Designing a minibinder against a Sphingomonas blue-light sensor

A protein surface that mixes aromatic and aliphatic side chains with charged ones poses a chemical problem: a binder has to cover the greasy parts without stripping water from polar groups that it cannot pair. The surface here, made of helices, strands and loops, belonged to a putative sensor of blue light using FAD from Sphingomonas sp. EC-HK361, possibly a single domain of that protein. All structures and shifts in binding described below came from computation, not experiment.

Target sequence: MLCSTMYLSHSRLTLPADAAQVSAIHHLSVARNRDLNLTGLLVVTPRNFAQYLEGEGDAVSAVMTSICRDLRHERVVIVPPPQISYRRFPTWRLTWLGPDRALTDTLQPIFDDIETTAPEDRATTLLHTIEALSSDRVY

Starting binder, 72 residues: MEVLEANDKVIAVLEGDKVVFYDKNGKVLKTVSVEDVEEGVAFLLKDSEDNRFDAFVYKEDGKIKVMIFPNN

Each mutant was made from the best design so far, the incumbent, and compared with it. The starting binder could not be placed reliably on the target, so its residues had no assignable contacts.

The first mutant was Pro70Val, in the binder's seventh strand. It ranked lower than the start. Its position on the target was still uncertain, leaving no structural explanation.

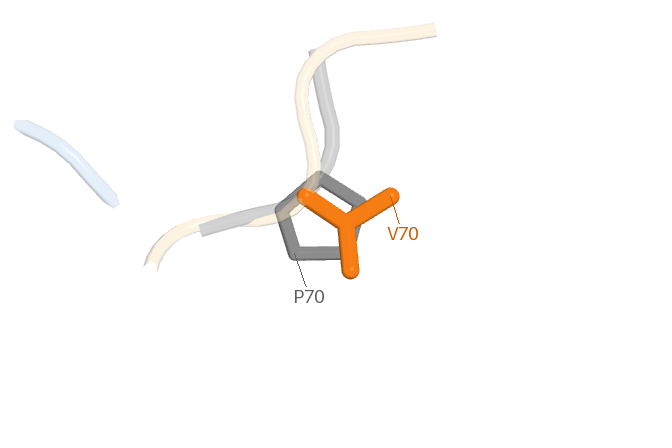
Pro70Val, with no target residue near enough to draw; in the close-ups, old side chains are gray, new ones orange and target residues blue. These views use one predicted model apiece and draw its polar contacts as dashes; only those that persist from model to model count as bonds in the text.

Arg52Val/Asn71Met replaced polar binder residues in the sixth strand and the C-terminal loop with nonpolar ones. The pair was predicted to impair binding, and again no dependable complex emerged.

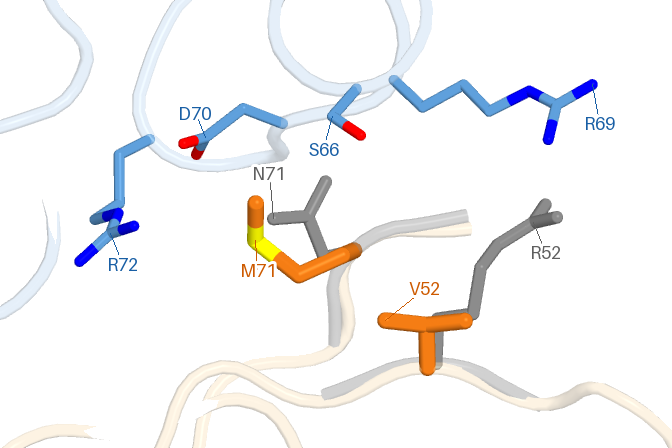
Arg52Val/Asn71Met, with the old binder overlaid on the new pose, near target Ser66, Arg69, Asp70 and Arg72.

Leu44Val/Asn71His shortened a side chain in the binder's fifth strand and put an imidazole in the terminal loop. This mutant also ranked lower, with no settled placement to say why.

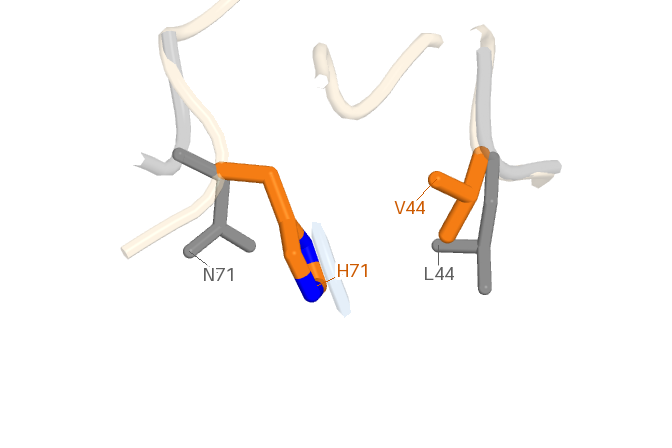
Leu44Val/Asn71His, with the old binder overlaid on the new pose and no target residue within drawing range.

Glu39His/Asn71Val altered the loop leading into the fifth strand along with the terminal loop. It ranked below the start, and the docking remained unresolved.

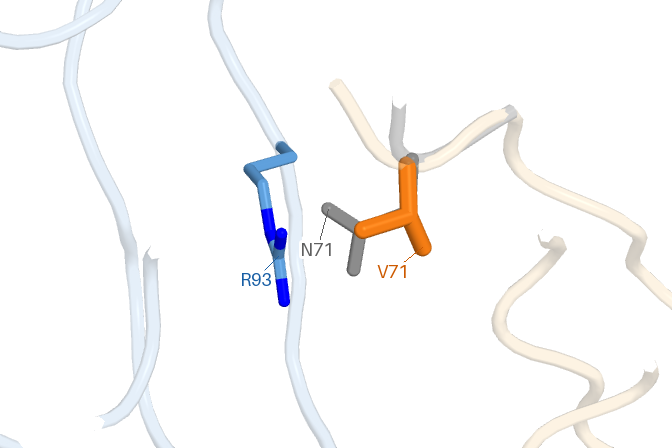
The Asn71Val change, with target Arg93.

Glu39Tyr exchanged the acid in the loop before the fifth strand for a phenol. It was predicted to improve binding greatly and became the incumbent. The binder now had a defined pose, with Tyr39 against the target's Leu15, Pro16, Pro46 and Pro99. Such a nonpolar cluster offers a carboxylate little, whereas an aromatic face stacks well on proline rings, which probably anchored the complex.

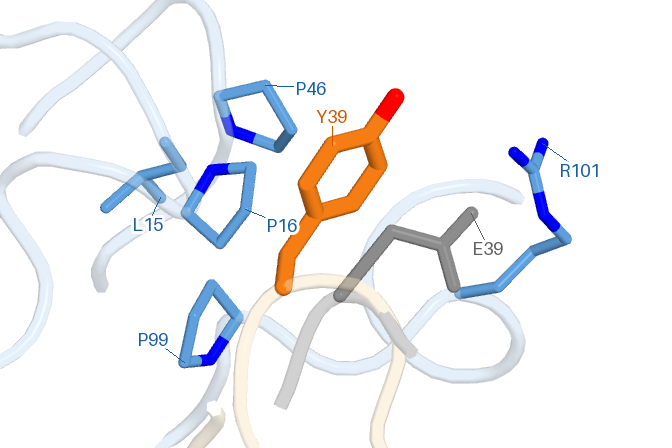
Glu39Tyr, with target Leu15, Pro16, Pro46, Pro99 and Arg101.

Asn72His changed the binder's last residue, whose backbone hydrogen-bonded to target Arg34. The ranking was essentially unchanged, and Asn72 stayed. The histidine only grazed target Arg34 and Arg93, and the bond from binder Ala42's backbone to target Arg137 disappeared. Neither hydrogen bond seemed to count for much.

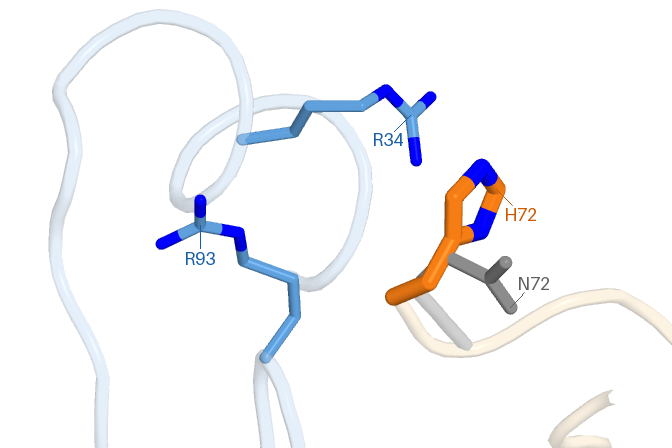
Asn72His, with target Arg34 and Arg93.

In Val41Tyr/Phe69His, the binder's original valine, in the fifth strand, lay against target Asp100, and its phenylalanine, in the seventh, against target His27. The mutant ranked higher, and both changes were carried forward. Tyr41 kept Asp100 and reached target Arg137, while His69 added a hydrogen bond to its packing on His27. Rings with polar groups plausibly suited these polar neighbours, though the credit could not be divided.

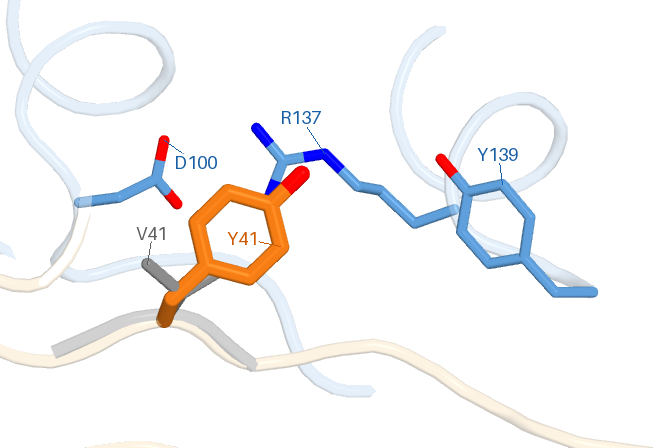
The Val41Tyr change, with target Asp100, Arg137 and Tyr139.

Glu38Asp took a methylene from a binder loop residue that formed a salt bridge with target Arg101. Predicted binding hardly moved, and the glutamate was retained. Asp38 merely brushed target Pro16 and Arg101. The bridge was apparently worth little, as is common where water competes for both charges.

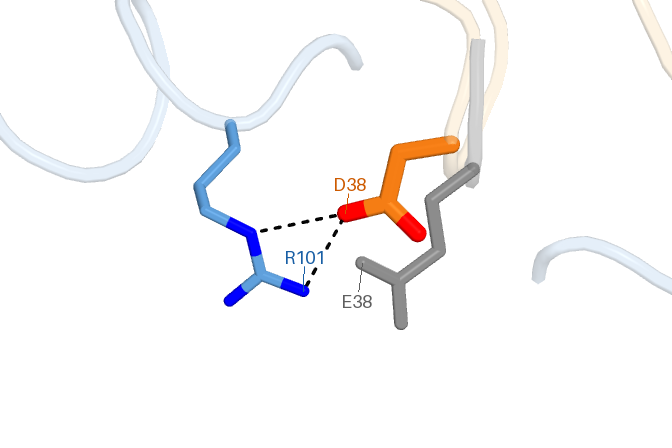
Glu38Asp, with target Arg101.

Phe43Tyr added a hydroxyl to a ring in the binder's fifth strand that rested on target Arg137 and Tyr139. The mutant ranked far lower. Tyr43 held no lasting contact with the target, binder Lys30 lost target Tyr139, and binder Tyr39 shifted from target Pro16 toward Arg101. Perhaps the hydroxyl could not be accommodated without displacing the ring and its neighbours.

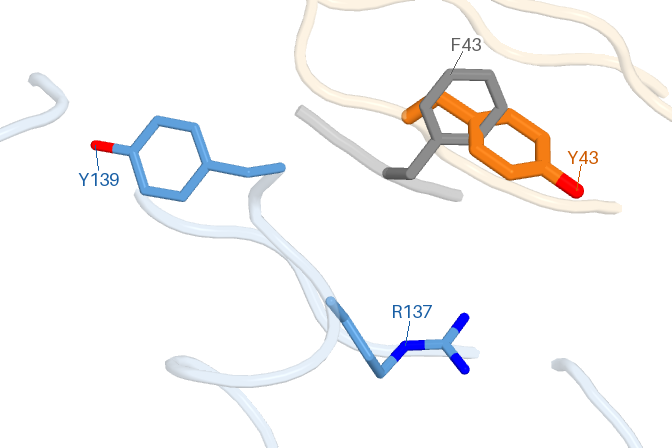
Phe43Tyr, with target Arg137 and Tyr139.

Glu38Val/Arg52Val removed the binder's bridge to target Arg101 and an arginine that lay along target Thr91 and Trp92, hydrogen-bonding to the Thr91 backbone. This was predicted to impair binding severely. Val38 made only glancing contact, Val52 kept just Trp92, and binder Asp54 came off target Trp96. Since the bridge had seemed dispensable, I suspected the lost reach and hydrogen bond at 52, although valine at 38 could have carried its own cost.

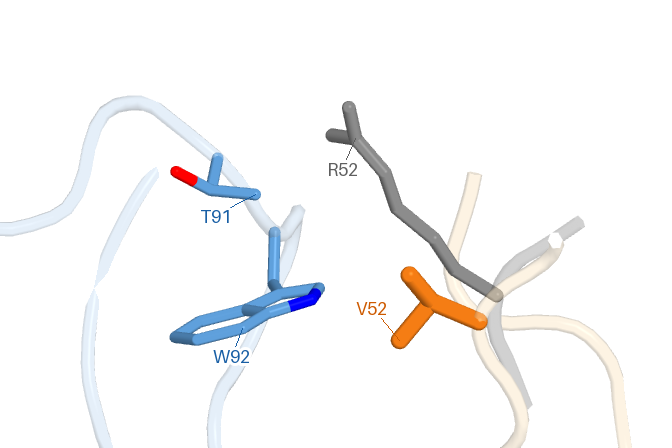
The Arg52Val change, with target Thr91 and Trp92.

Ala42Asp/Phe56Leu changed two binder strand residues that met target Trp96. The alanine also bonded through its backbone to target Arg137, and the phenylalanine touched target Ala19, Ser23 and Pro99. The mutant ranked far lower. The complex lost its defined pose, and either a charge against the indole or the removal of a broad ring could have been responsible.

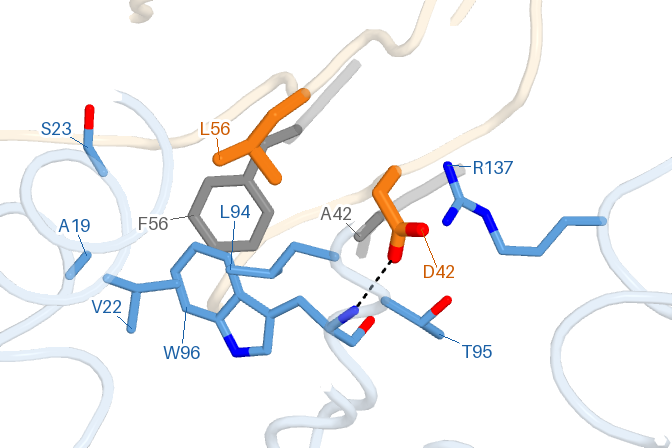
Ala42Asp/Phe56Leu, with target Ala19, Val22, Ser23, Leu94, Thr95, Trp96 and Arg137.

Tyr41Leu/Tyr58Met replaced the binder tyrosine lying on target Asp100 and Arg137 and another, in the sixth strand, lying on target Ala19 and Ala20. Together they were predicted to impair binding. Met58 still met both alanines, but Leu41 touched only Asp100. Binder Ala42 and Phe43 also lost Arg137, and binder Leu45 lost target Tyr139. That suggested loosening along the fifth strand, without clearing the methionine of blame.

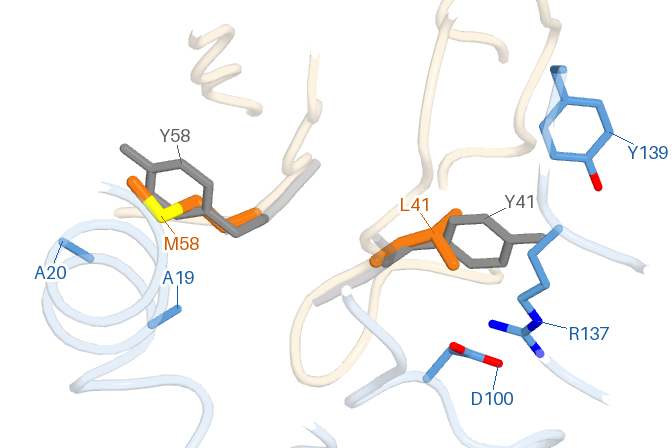
Tyr41Leu/Tyr58Met, with target Ala19, Ala20, Asp100, Arg137 and Tyr139.

Asp36Val/Phe56Met combined a binder loop residue that scarcely reached target Asp100 with the ring set among target Ala19, Ser23, Trp96 and Pro99. It ranked lower. Val36 remained marginal, while Met56 kept its neighbours except Ser23, and nearby contacts rearranged. A flexible thioether probably filled this space less well than the ring, though the changes were not separated.

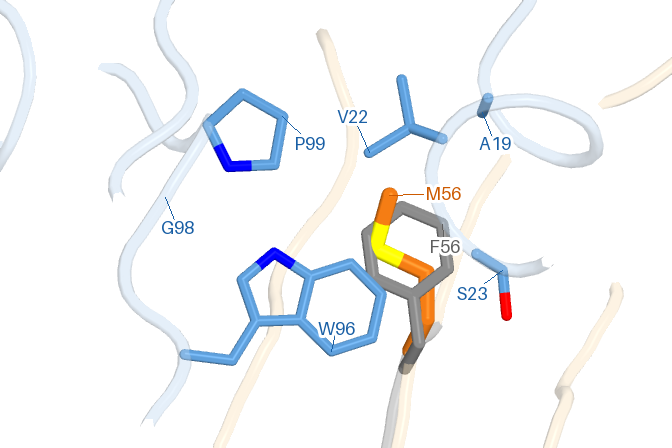
The Phe56Met change, with target Ala19, Val22, Ser23, Trp96, Gly98 and Pro99.

Tyr39Leu/Arg52Lys revisited the binder's tyrosine in the leucine and proline cluster and its arginine beside target Thr91 and Trp92. The mutant ranked about level with the incumbent and was not adopted. Leu39 held target Leu15, Pro46 and Pro99, though not Pro16, and Lys52 preserved the Thr91 backbone bond and the Trp92 contact. Unless opposing effects cancelled, nonpolar bulk sufficed at 39 and a long cationic donor at 52.

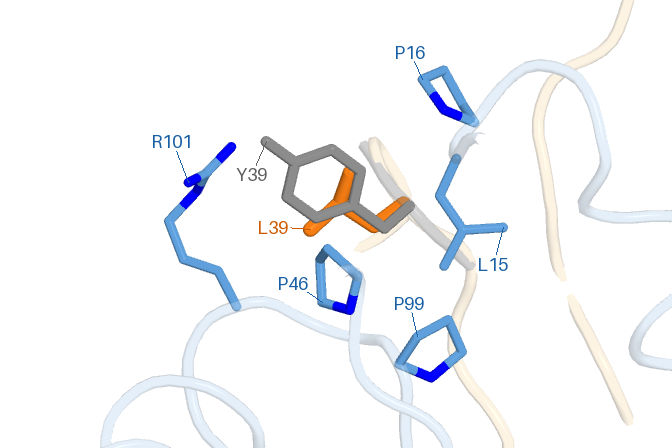
The Tyr39Leu change, with target Leu15, Pro16, Pro46, Pro99 and Arg101.

Gly40Pro/Leu44Ala involved two binder residues that paired backbone to backbone with the target, the loop glycine with Asp100 and the leucine with Arg137 and Tyr139. The leucine's side chain also met target Trp92, Thr95 and Val138. A large loss of binding was predicted. Pro40 touched target Pro16, Ala19 and Pro99 but lost the Asp100 bond, consistent with proline's missing amide hydrogen and restricted backbone. Ala44 kept its backbone pairing but fell short of Thr95. Both losses may have contributed.

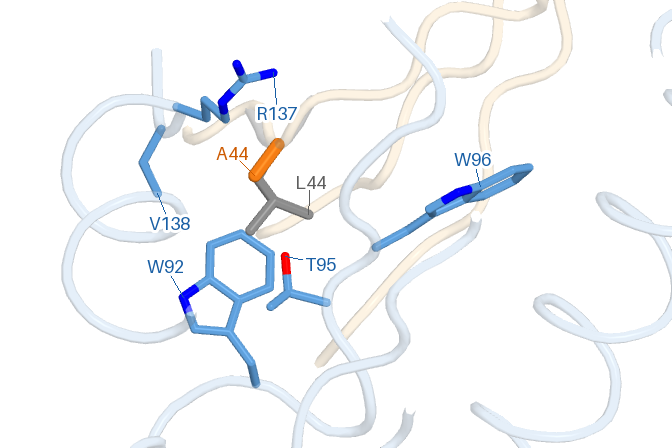
The Leu44Ala change, with target Trp92, Thr95, Trp96, Arg137 and Val138.

Leu44Val, now on its own, shortened the same side chain over target Trp92, Thr95 and Val138. It ranked lower. The backbone bonds survived, but valine, like alanine, missed Thr95. Binder Leu45 and Asp54 lost target Tyr139 and Trp96, respectively, and contacts gained elsewhere did not compensate. Leucine's length appeared to matter.

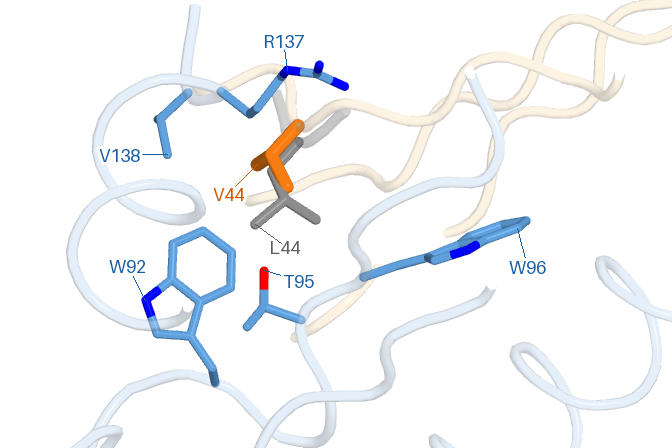
Leu44Val, with target Trp92, Thr95, Trp96, Arg137 and Val138.

Phe21Ile/Lys30Val changed a phenylalanine in the binder's third strand, with no persistent target contact, and a lysine in the fourth that touched and hydrogen-bonded to target Tyr139. The pair was predicted to improve binding and became the incumbent. Ile21 stayed clear of the target, and Val30 lay against Tyr139 without the hydrogen bond. Binder Asn71 gained a backbone pairing with target Arg93, while binder residues 41 to 43 let go of target Arg137, suggesting that the binder had reseated.

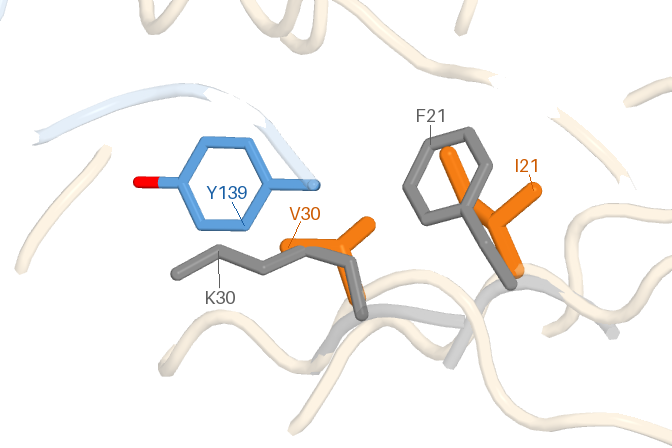
Phe21Ile/Lys30Val, with target Tyr139.

Val30Lys put the lysine back in place of the valine on target Tyr139, keeping Ile21. The reversion ranked lower, so valine stayed. The hydrogen bond to Tyr139 returned, but the pairing of binder Asn71 with target Arg93 vanished. This isolated a benefit from Val30, perhaps because a compact, strand-favoring side chain met the ring without the cost of ordering and desolvating a lysine.

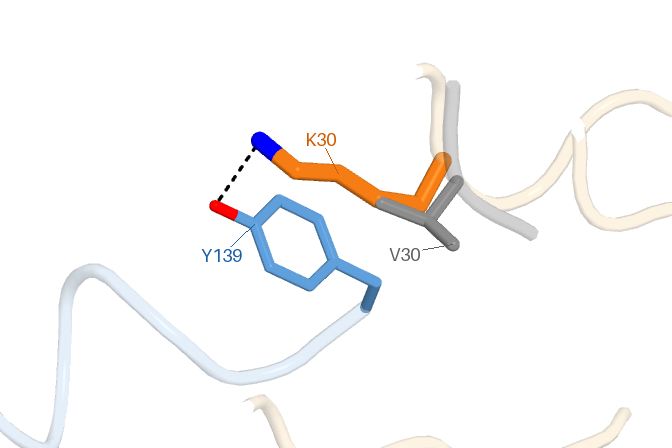
Val30Lys, with target Tyr139.

Ala42Val/Phe56Val enlarged the binder's alanine on target Trp96 and shrank the ring that shared Trp96 and spanned target Ala19, Ser23 and Pro99. The mutant ranked far lower. No reliable pose remained. Crowding at 42, a cavity at 56, or both could account for it.

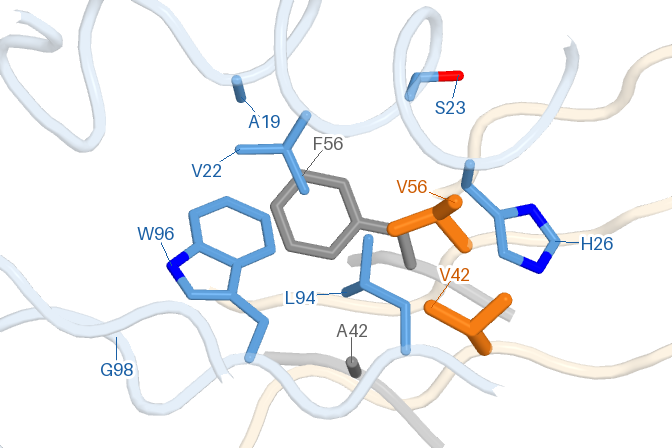
Ala42Val/Phe56Val, with target Ala19, Val22, Ser23, His26, Leu94, Trp96 and Gly98.

The best design overall was therefore Phe21Ile/Lys30Val/Glu39Tyr/Val41Tyr/Phe69His, which ranked far higher than the start and had a confidently predicted interface.

Its sequence: MEVLEANDKVIAVLEGDKVVIYDKNGKVLVTVSVEDVEYGYAFLLKDSEDNRFDAFVYKEDGKIKVMIHPNN

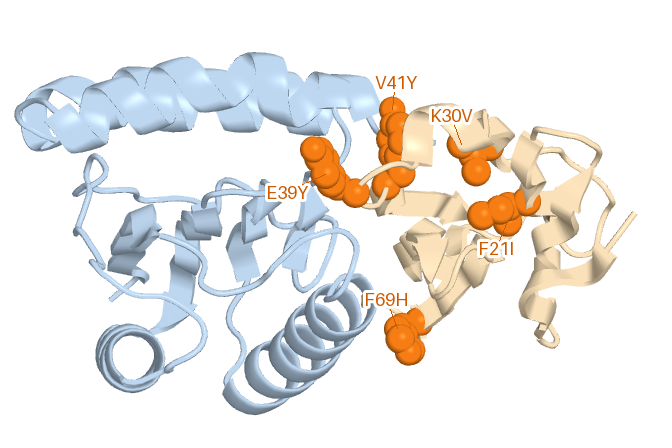
The final complex, with the target pale blue, the binder pale orange and side chains that differ from the start as orange spheres.

For this target, the predictions favored nonpolar packing around a backbone-paired strand. Binder position 39 wanted tyrosine, or apparently leucine, against the target's leucine and prolines. Binder Gly40 paired with target Asp100, and binder Leu44 and Lys46 with target Tyr139. Position 44 needed leucine's reach to target Thr95, while phenylalanine at 43 and valine at 30 suited the Tyr139 ring. On evidence from paired changes only, the binder did best with alanine at 42 and phenylalanine at 56 around target Trp96, arginine or lysine at 52 beside target Thr91, tyrosines at 41 and 58, and histidine at 69.

The predictions argued against glutamate at binder position 39, a hydroxyl on the ring at 43, shorter side chains at 44 and lysine at 30. Less certainly, they disfavored proline at 40, anything larger than alanine at 42, valine at 52 and loss of the ring at 56. The salt bridge at 38 and the terminal hydrogen bond at 72 could be given up with little predicted cost.